The target was a nucleotidyltransferase domain protein from Collinsella stercoris; the sequence used may represent just one domain of it. The binding site combined the start of the chain with the end of a later helix and the loop following it, and held both hydrophobic and acidic side chains.

Target sequence: MVAVEDIYEQMRAIAKEEGAERLVLFGSRARGTNFPKSDFDIAVGGCPSFNRLADRFENELWTLLDVDVVNLDAGISPELRAEIERDGKVLYEKVR

Starting design, an 85-residue minibinder: QSIIEIIELAIEKTDDPDVKKFLEVYLKLVEESPEFRKRPPSKKVMEETFDEFVKETGYSGIDKDELMQMAMEALFKAAEELASQ

Predicted complex (target, then binder):
Amino acid sequence: MVAVEDIYEQMRAIAKEEGAERLVLFGSRARGTNFPKSDFDIAVGGCPSFNRLADRFENELWTLLDVDVVNLDAGISPELRAEIERDGKVLYEKVR
Amino acid sequence: QSIIEIIELAIEKTDDPDVKKFLEVYLKLVEESPEFRKRPPSKKVMEETFDEFVKETGYSGIDKDELMQMAMEALFKAAEELASQ
């Protein structure tokens, strides 16, 4: 099985190329309650083209697992925002 | 490293005949279609390859998810080997 860390590195590379400010892992993987085949739940902040980044995650990552991507700059529910703030683990943050 | 080089090395290094044939179908699709060649081996690409694999072989005996996982592992190992050179 391709290591999860290698998939995260692919996500970081795409985020850098697309000019995103940050990627935040949330959901069961961030809480450490995931199964090996659990989805990746990824929140994206400060991305010039969120749709392009989301499309690249769907089509370019070397994984058979589902990747769910949300836009922190869009109208996400208060419940989802609270979950991300509570559990989130920063995968990528743009160097200034 | 081109995707073709990665697939060819994965085929060479794979002993399982079903996985080898799956990767040969993937290579054929990549060689026949410039659009397919541009796509990394994502879940969608592997599923499309599996559909063609079934058409060519009449495959009915092994779990789709297990076959695709073994092929993905072979591709990733091949990619790592080529990148280390």

On the target, M1, V2, L61, W62, T63, L64 and D66 lay in loops, while D6, Q10, E58, N59 and E60 lay in helices. Each variant was made from the best design so far, called the baseline, and compared with it. All structures were computed models, and the binding outcomes were predictions drawn from them rather than measurements.

## Variant 1: P41T and M72E

The binder's loop residue P41 rested against target W62, and M72, in binder helix 5, lay against W62, T63 and L64. Following P41T and M72E, the target was predicted to be bound far more weakly than by the baseline. The model gave no reliable placement for the binder. A charge in a hydrophobic contact was a plausible cause, but its effect could not be separated from the loss of proline.

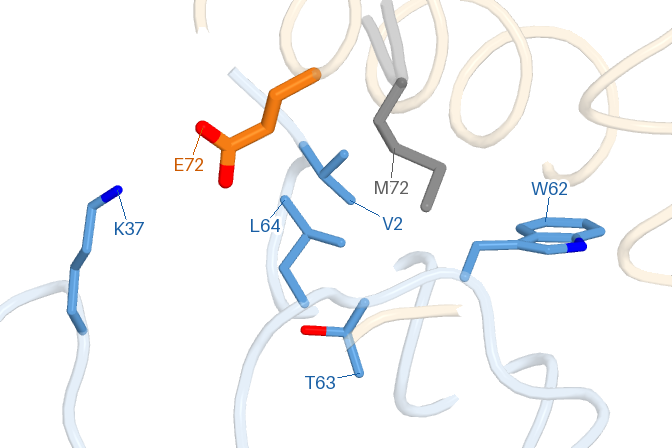
M72E beside target V2, K37, W62, T63 and L64, with the old side chain in gray, the new one in orange and target residues in blue. Here and below, any dashes link polar atoms that lie close in one sampled model; the text counts only contacts that most of the models share.

## Variant 2: K43Y

K43, in binder helix 4, formed a salt bridge with target D66, packed against L64 and shared a backbone hydrogen bond with T63. The K43Y variant lost much of its predicted affinity, and its position on the target became uncertain. Tyrosine kept the backbone groups but carried no positive charge, so loss of the salt bridge was a likely reason.

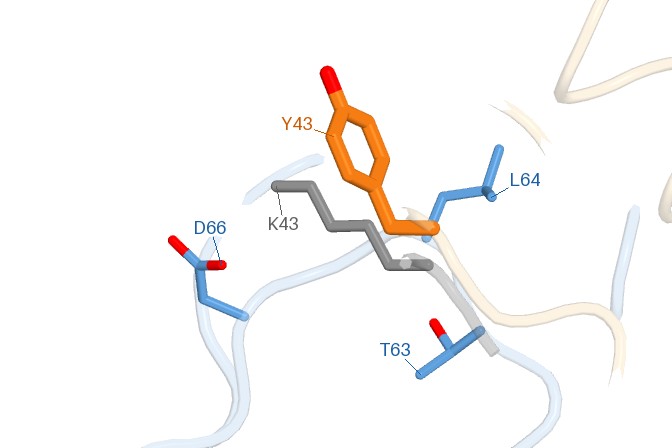
K43Y with target T63, L64 and D66.

## Variant 3: K44G

The next binder residue, K44, lay against target E58 and paired with its charge. The binder with K44G was predicted to underperform the baseline. No dependable complex emerged. Glycine removed the side chain that reached E58, and its flexibility may also have loosened helix 4.

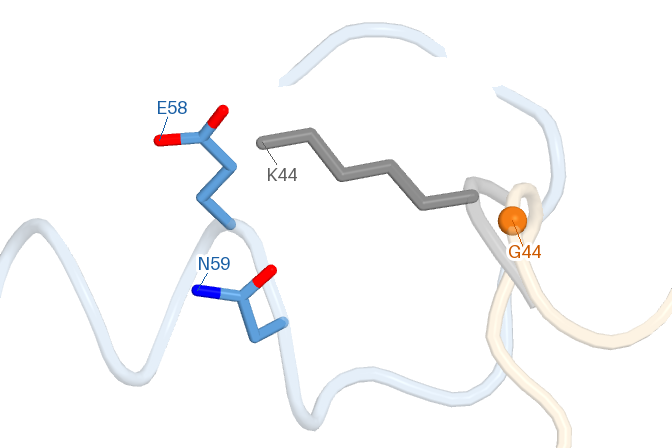
K44G near target E58 and N59.

## Variant 4: K43N and L75F

These mutations replaced the binder lysine paired with target D66 and a helix 5 leucine that only grazed target W62. Following K43N and L75F, modeled binding was far worse than for the baseline, and the new contacts could not be assigned. Asparagine, short and neutral, probably could not replace lysine at D66, although the larger ring at 75 may have contributed.

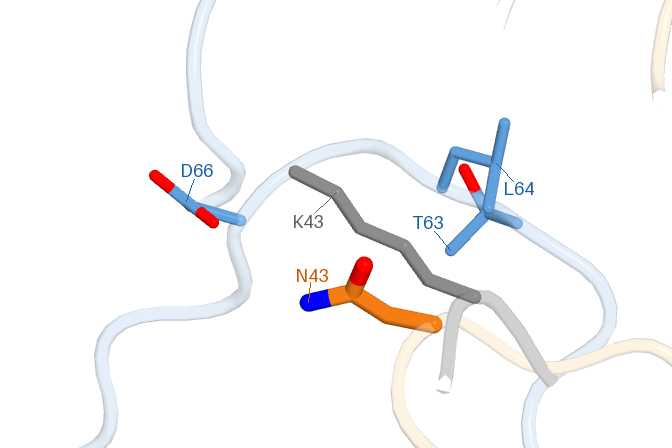
K43N with target T63, L64 and D66.

## Variant 5: M72W and F76K

Binder M72 covered target W62, T63 and L64, while F76, one helical turn away, touched V2, D6 and W62. The M72W/F76K variant lost predicted affinity and had no well-defined bound arrangement. Tryptophan may have crowded the target loop, or lysine may have suited its partly hydrophobic surroundings poorly; the pair did not distinguish these explanations.

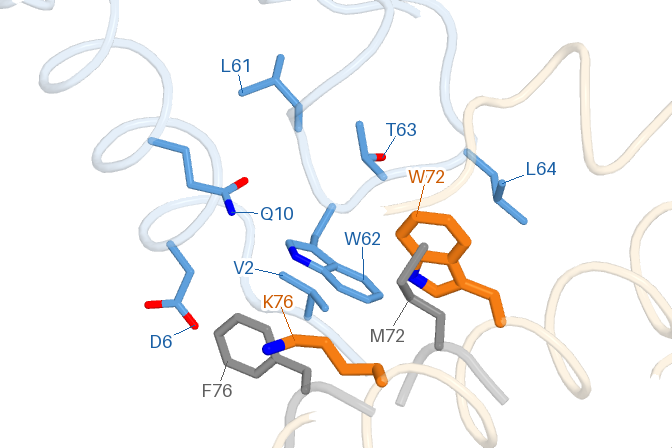
M72W and F76K among target V2, D6, Q10, L61, W62, T63 and L64.

## Variant 6: L75K and E80R

Binder L75 made slight contact with target W62, and E80, also in helix 5, sat near the like charge of target D6. The binder with L75K and E80R fell far below the baseline in predicted affinity. It could not be placed with confidence. Arginine should have eased the repulsion from D6, so one possibility was that lysine at 75 disturbed the binder's own hydrophobic packing. Neither mutation was tested alone.

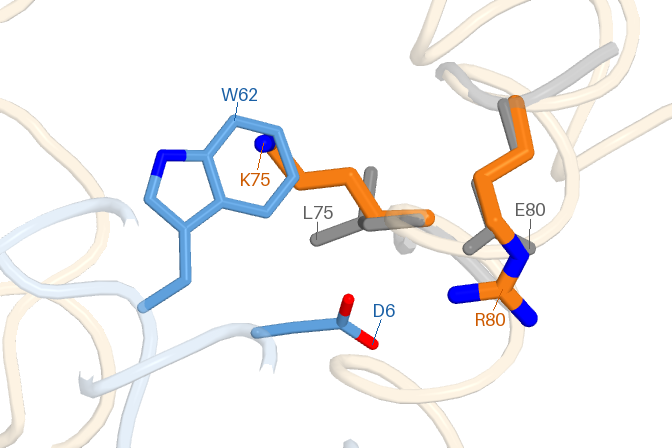
E80R and L75K near target D6 and W62, with the variant laid onto the earlier design's pose.

## Variant 7: Q69V

Q69, in binder helix 5, packed against target M1. Following Q69V, the target was expected to be bound less well than by the baseline. The bound geometry was unresolved. Valine may have been too short to reach M1, and its branching close to the backbone may have suited the helix poorly.

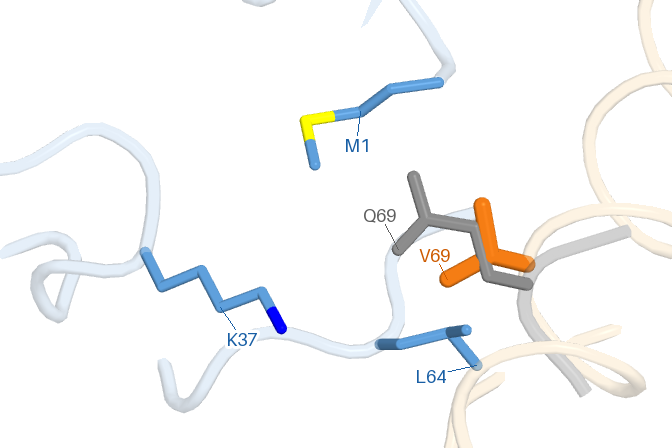
Q69V near target M1, K37 and L64.

## Variant 8: P40A and S42M

In the binder loop, P40 touched target E60 and S42 touched N59. The P40A/S42M variant roughly kept its predicted affinity and was not carried forward.

Both new residues retained those partners, and A40 added a backbone hydrogen bond with N59. Elsewhere, binder I3 met target W62 and binder Q69 met L64, while K44 stopped packing against E58. Either the two positions were tolerant, or gains and losses canceled.

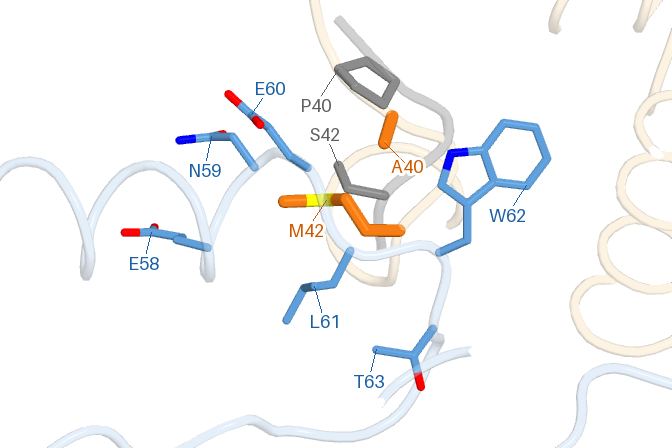
S42M and P40A alongside target E58, N59, E60, L61, W62 and T63.

## Variant 9: L75I and F76E

Binder L75 sat at the margin of target W62, and the ring of F76 lay across V2, D6 and W62. The binder with L75I and F76E approximately matched the baseline in predicted binding, so the baseline stood.

I75 still only brushed W62, while E76 packed against target M1 and V2. Binder E73 lost its hydrogen bond to the M1 backbone, but E80 was no longer close to D6. These changes may have offset one another, and the aromatic ring appeared dispensable in this combination.

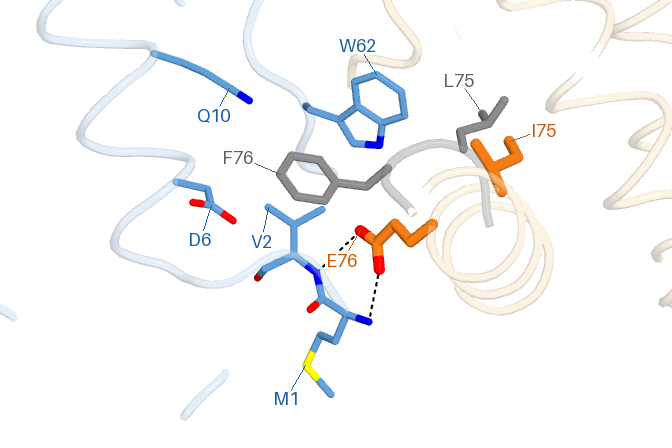
F76E and L75I with target M1, V2, D6, Q10 and W62.

## Variant 10: P41M

Here the only mutation was at the binder proline that rested on target W62. Following P41M, computed binding was far weaker than for the baseline, with no trustworthy docked structure. Since methionine was also hydrophobic, the result suggested that proline supplied something more specific: a compact ring against the tryptophan, a rigid loop backbone, or both.

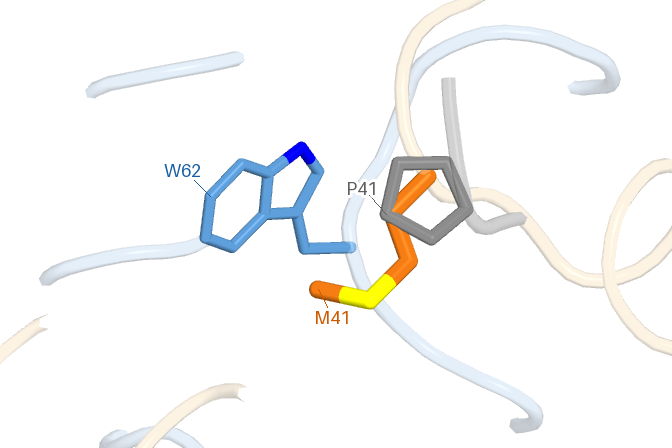
P41M beside target W62.

## Variant 11: K43T and F76V

Binder K43 engaged target T63, L64 and D66, and F76 contacted V2, D6 and W62. The K43T/F76V variant suffered a large loss of predicted affinity, and its interface could not be defined. The smaller valine may have played a part, but the outcome resembled those with tyrosine and asparagine at 43, which likewise removed the charge facing D66.

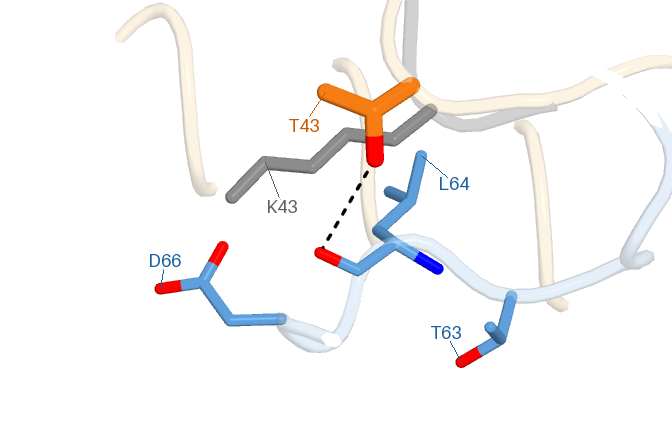
K43T with target T63, L64 and D66.

## Variant 12: D65E

D65, in binder helix 5, had no steady contact with the target. The binder with D65E was predicted to outbind the baseline and became the new baseline.

E65 formed a salt bridge with target K37, and binder Q69 gained packing against L64. Glutamate carried the same charge as aspartate on a side chain one carbon longer, which probably brought the lysine within reach.

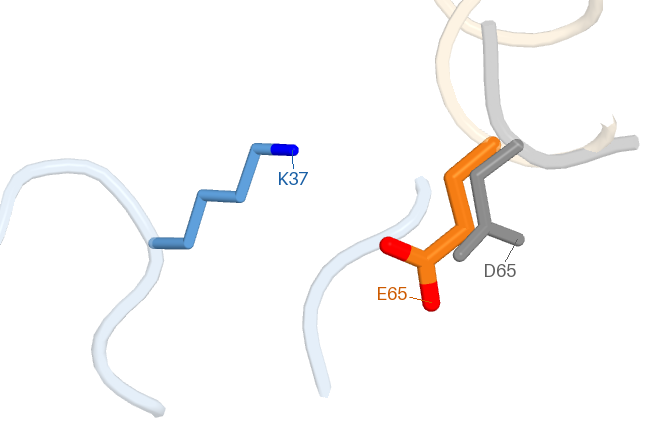
D65E beside target K37.

## Variant 13: P41M and Q69M

In the baseline now carrying E65, binder P41 touched target W62, and Q69 touched M1 and L64. Following P41M and Q69M, the target was predicted to be bound far less well. No convincing binding mode remained. P41M alone had already caused a large predicted loss, so this variant revealed little about methionine at 69.

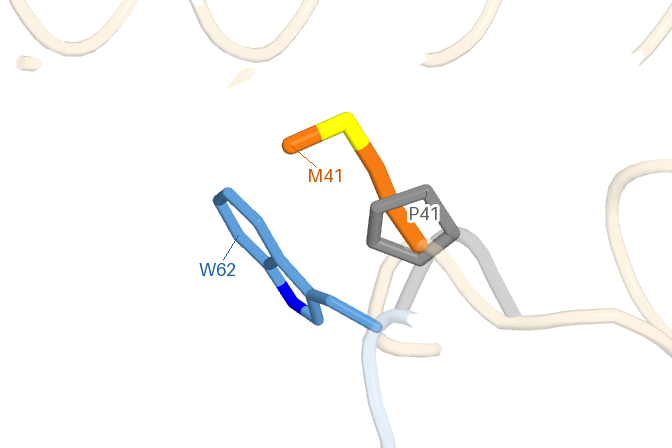
P41M with target W62.

## Variant 14: Q69E and E80K

Binder Q69 lay against target M1 and L64, while E80 remained near the negative charge of D6. The Q69E/E80K variant gained greatly in predicted affinity, and both mutations joined D65E in the baseline.

E69, similar in shape to glutamine, kept both packing partners. K80 made only glancing contact with D6, so relief of repulsion was a likelier explanation than a new salt bridge, although neither mutation could be credited alone. Variant 6 had also reversed the charge at 80; its predicted loss may have reflected the accompanying L75K or a difference between arginine and lysine.

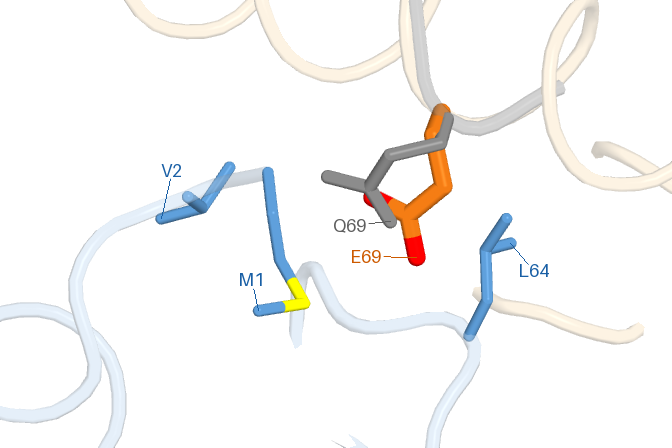
Q69E near target M1, V2 and L64.

## Variant 15: K44H and M72L

In this baseline, binder K44 hydrogen-bonded to target N59, and M72 packed against W62, T63 and L64. The binder with K44H and M72L surpassed the baseline in predicted binding, and both mutations were kept.

H44 packed against target E58 and hydrogen-bonded to it, contacts that the earlier glycine had no side chain to offer. L72 preserved methionine's partners with a less flexible hydrophobic side chain, avoiding both the charge of glutamate and the bulk of tryptophan. Either mutation, or both, could have supplied the gain.

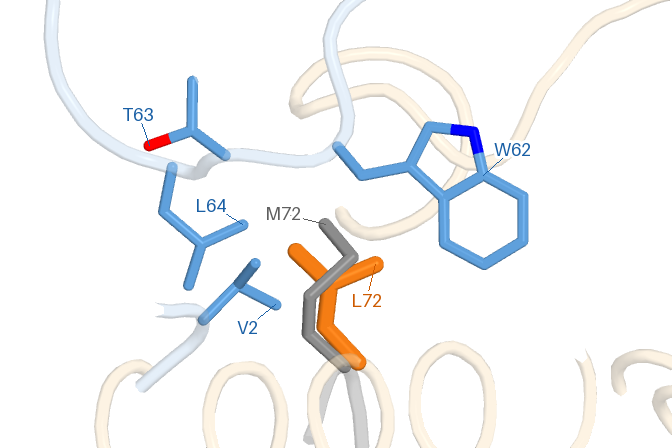
M72L with target V2, W62, T63 and L64.

## Variant 16: P40K and E69D

Binder P40 touched target E60, and E69 now packed only against L64. Following P40K and E69D, the target was predicted to be bound about as well as by the baseline, and neither mutation was retained.

K40 lay against E60 without forming a salt bridge, and D69 touched M1 and L64. Largely unchanged packing probably explained the similar outcome; placing opposite charges near each other did not ensure that they paired.

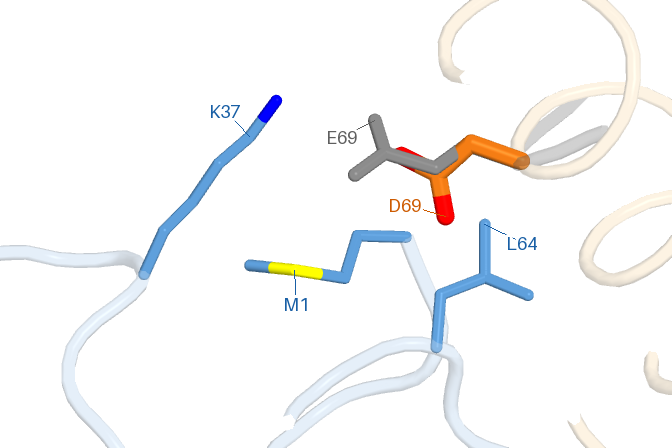
E69D near target M1, K37 and L64.

## What the predictions favored

The best design was variant 15, which carried K44H, D65E, Q69E, M72L and E80K. It was predicted to bind far better than the starting design, and its interface was modeled with confidence.

Final sequence: QSIIEIIELAIEKTDDPDVKKFLEVYLKLVEESPEFRKRPPSKHVMEETFDEFVKETGYSGIDKEELMEMALEALFKAAKELASQ

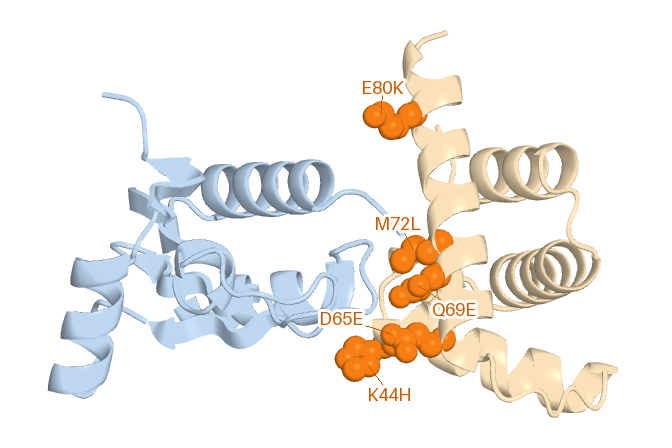
The whole final complex, with the target in pale blue, the binder in pale orange and side chains that differ from the start as orange spheres.

The predictions favored hydrophobic cover for target W62 and L64. Binder P41, F76 and A79 met W62, M46 and M68 met L64, and L72 spanned both. Proline was preferred at 41 and a medium-sized hydrophobic residue at 72. Positions 40, 42 and 76 accepted some substitutions, at least in the pairs tested.

Around this center, the predictions favored polar residues matched to the target's charges: lysine at 43 for D66, histidine or lysine at 44 near E58, and lysine rather than glutamate at 80 near D6, a change tested only together with Q69E. Position 69 accommodated glutamine, glutamate or aspartate. Glutamate was preferred to aspartate at 65, although its salt bridge to target K37 was not among the final contacts.

The clearest changes to avoid, each predicted to weaken binding on its own, were methionine at 41, tyrosine at 43, glycine at 44 and valine at 69. Paired mutations also argued, less directly, against other neutral residues at 43, threonine at 41, and charged or bulky aromatic residues at 72 and 75.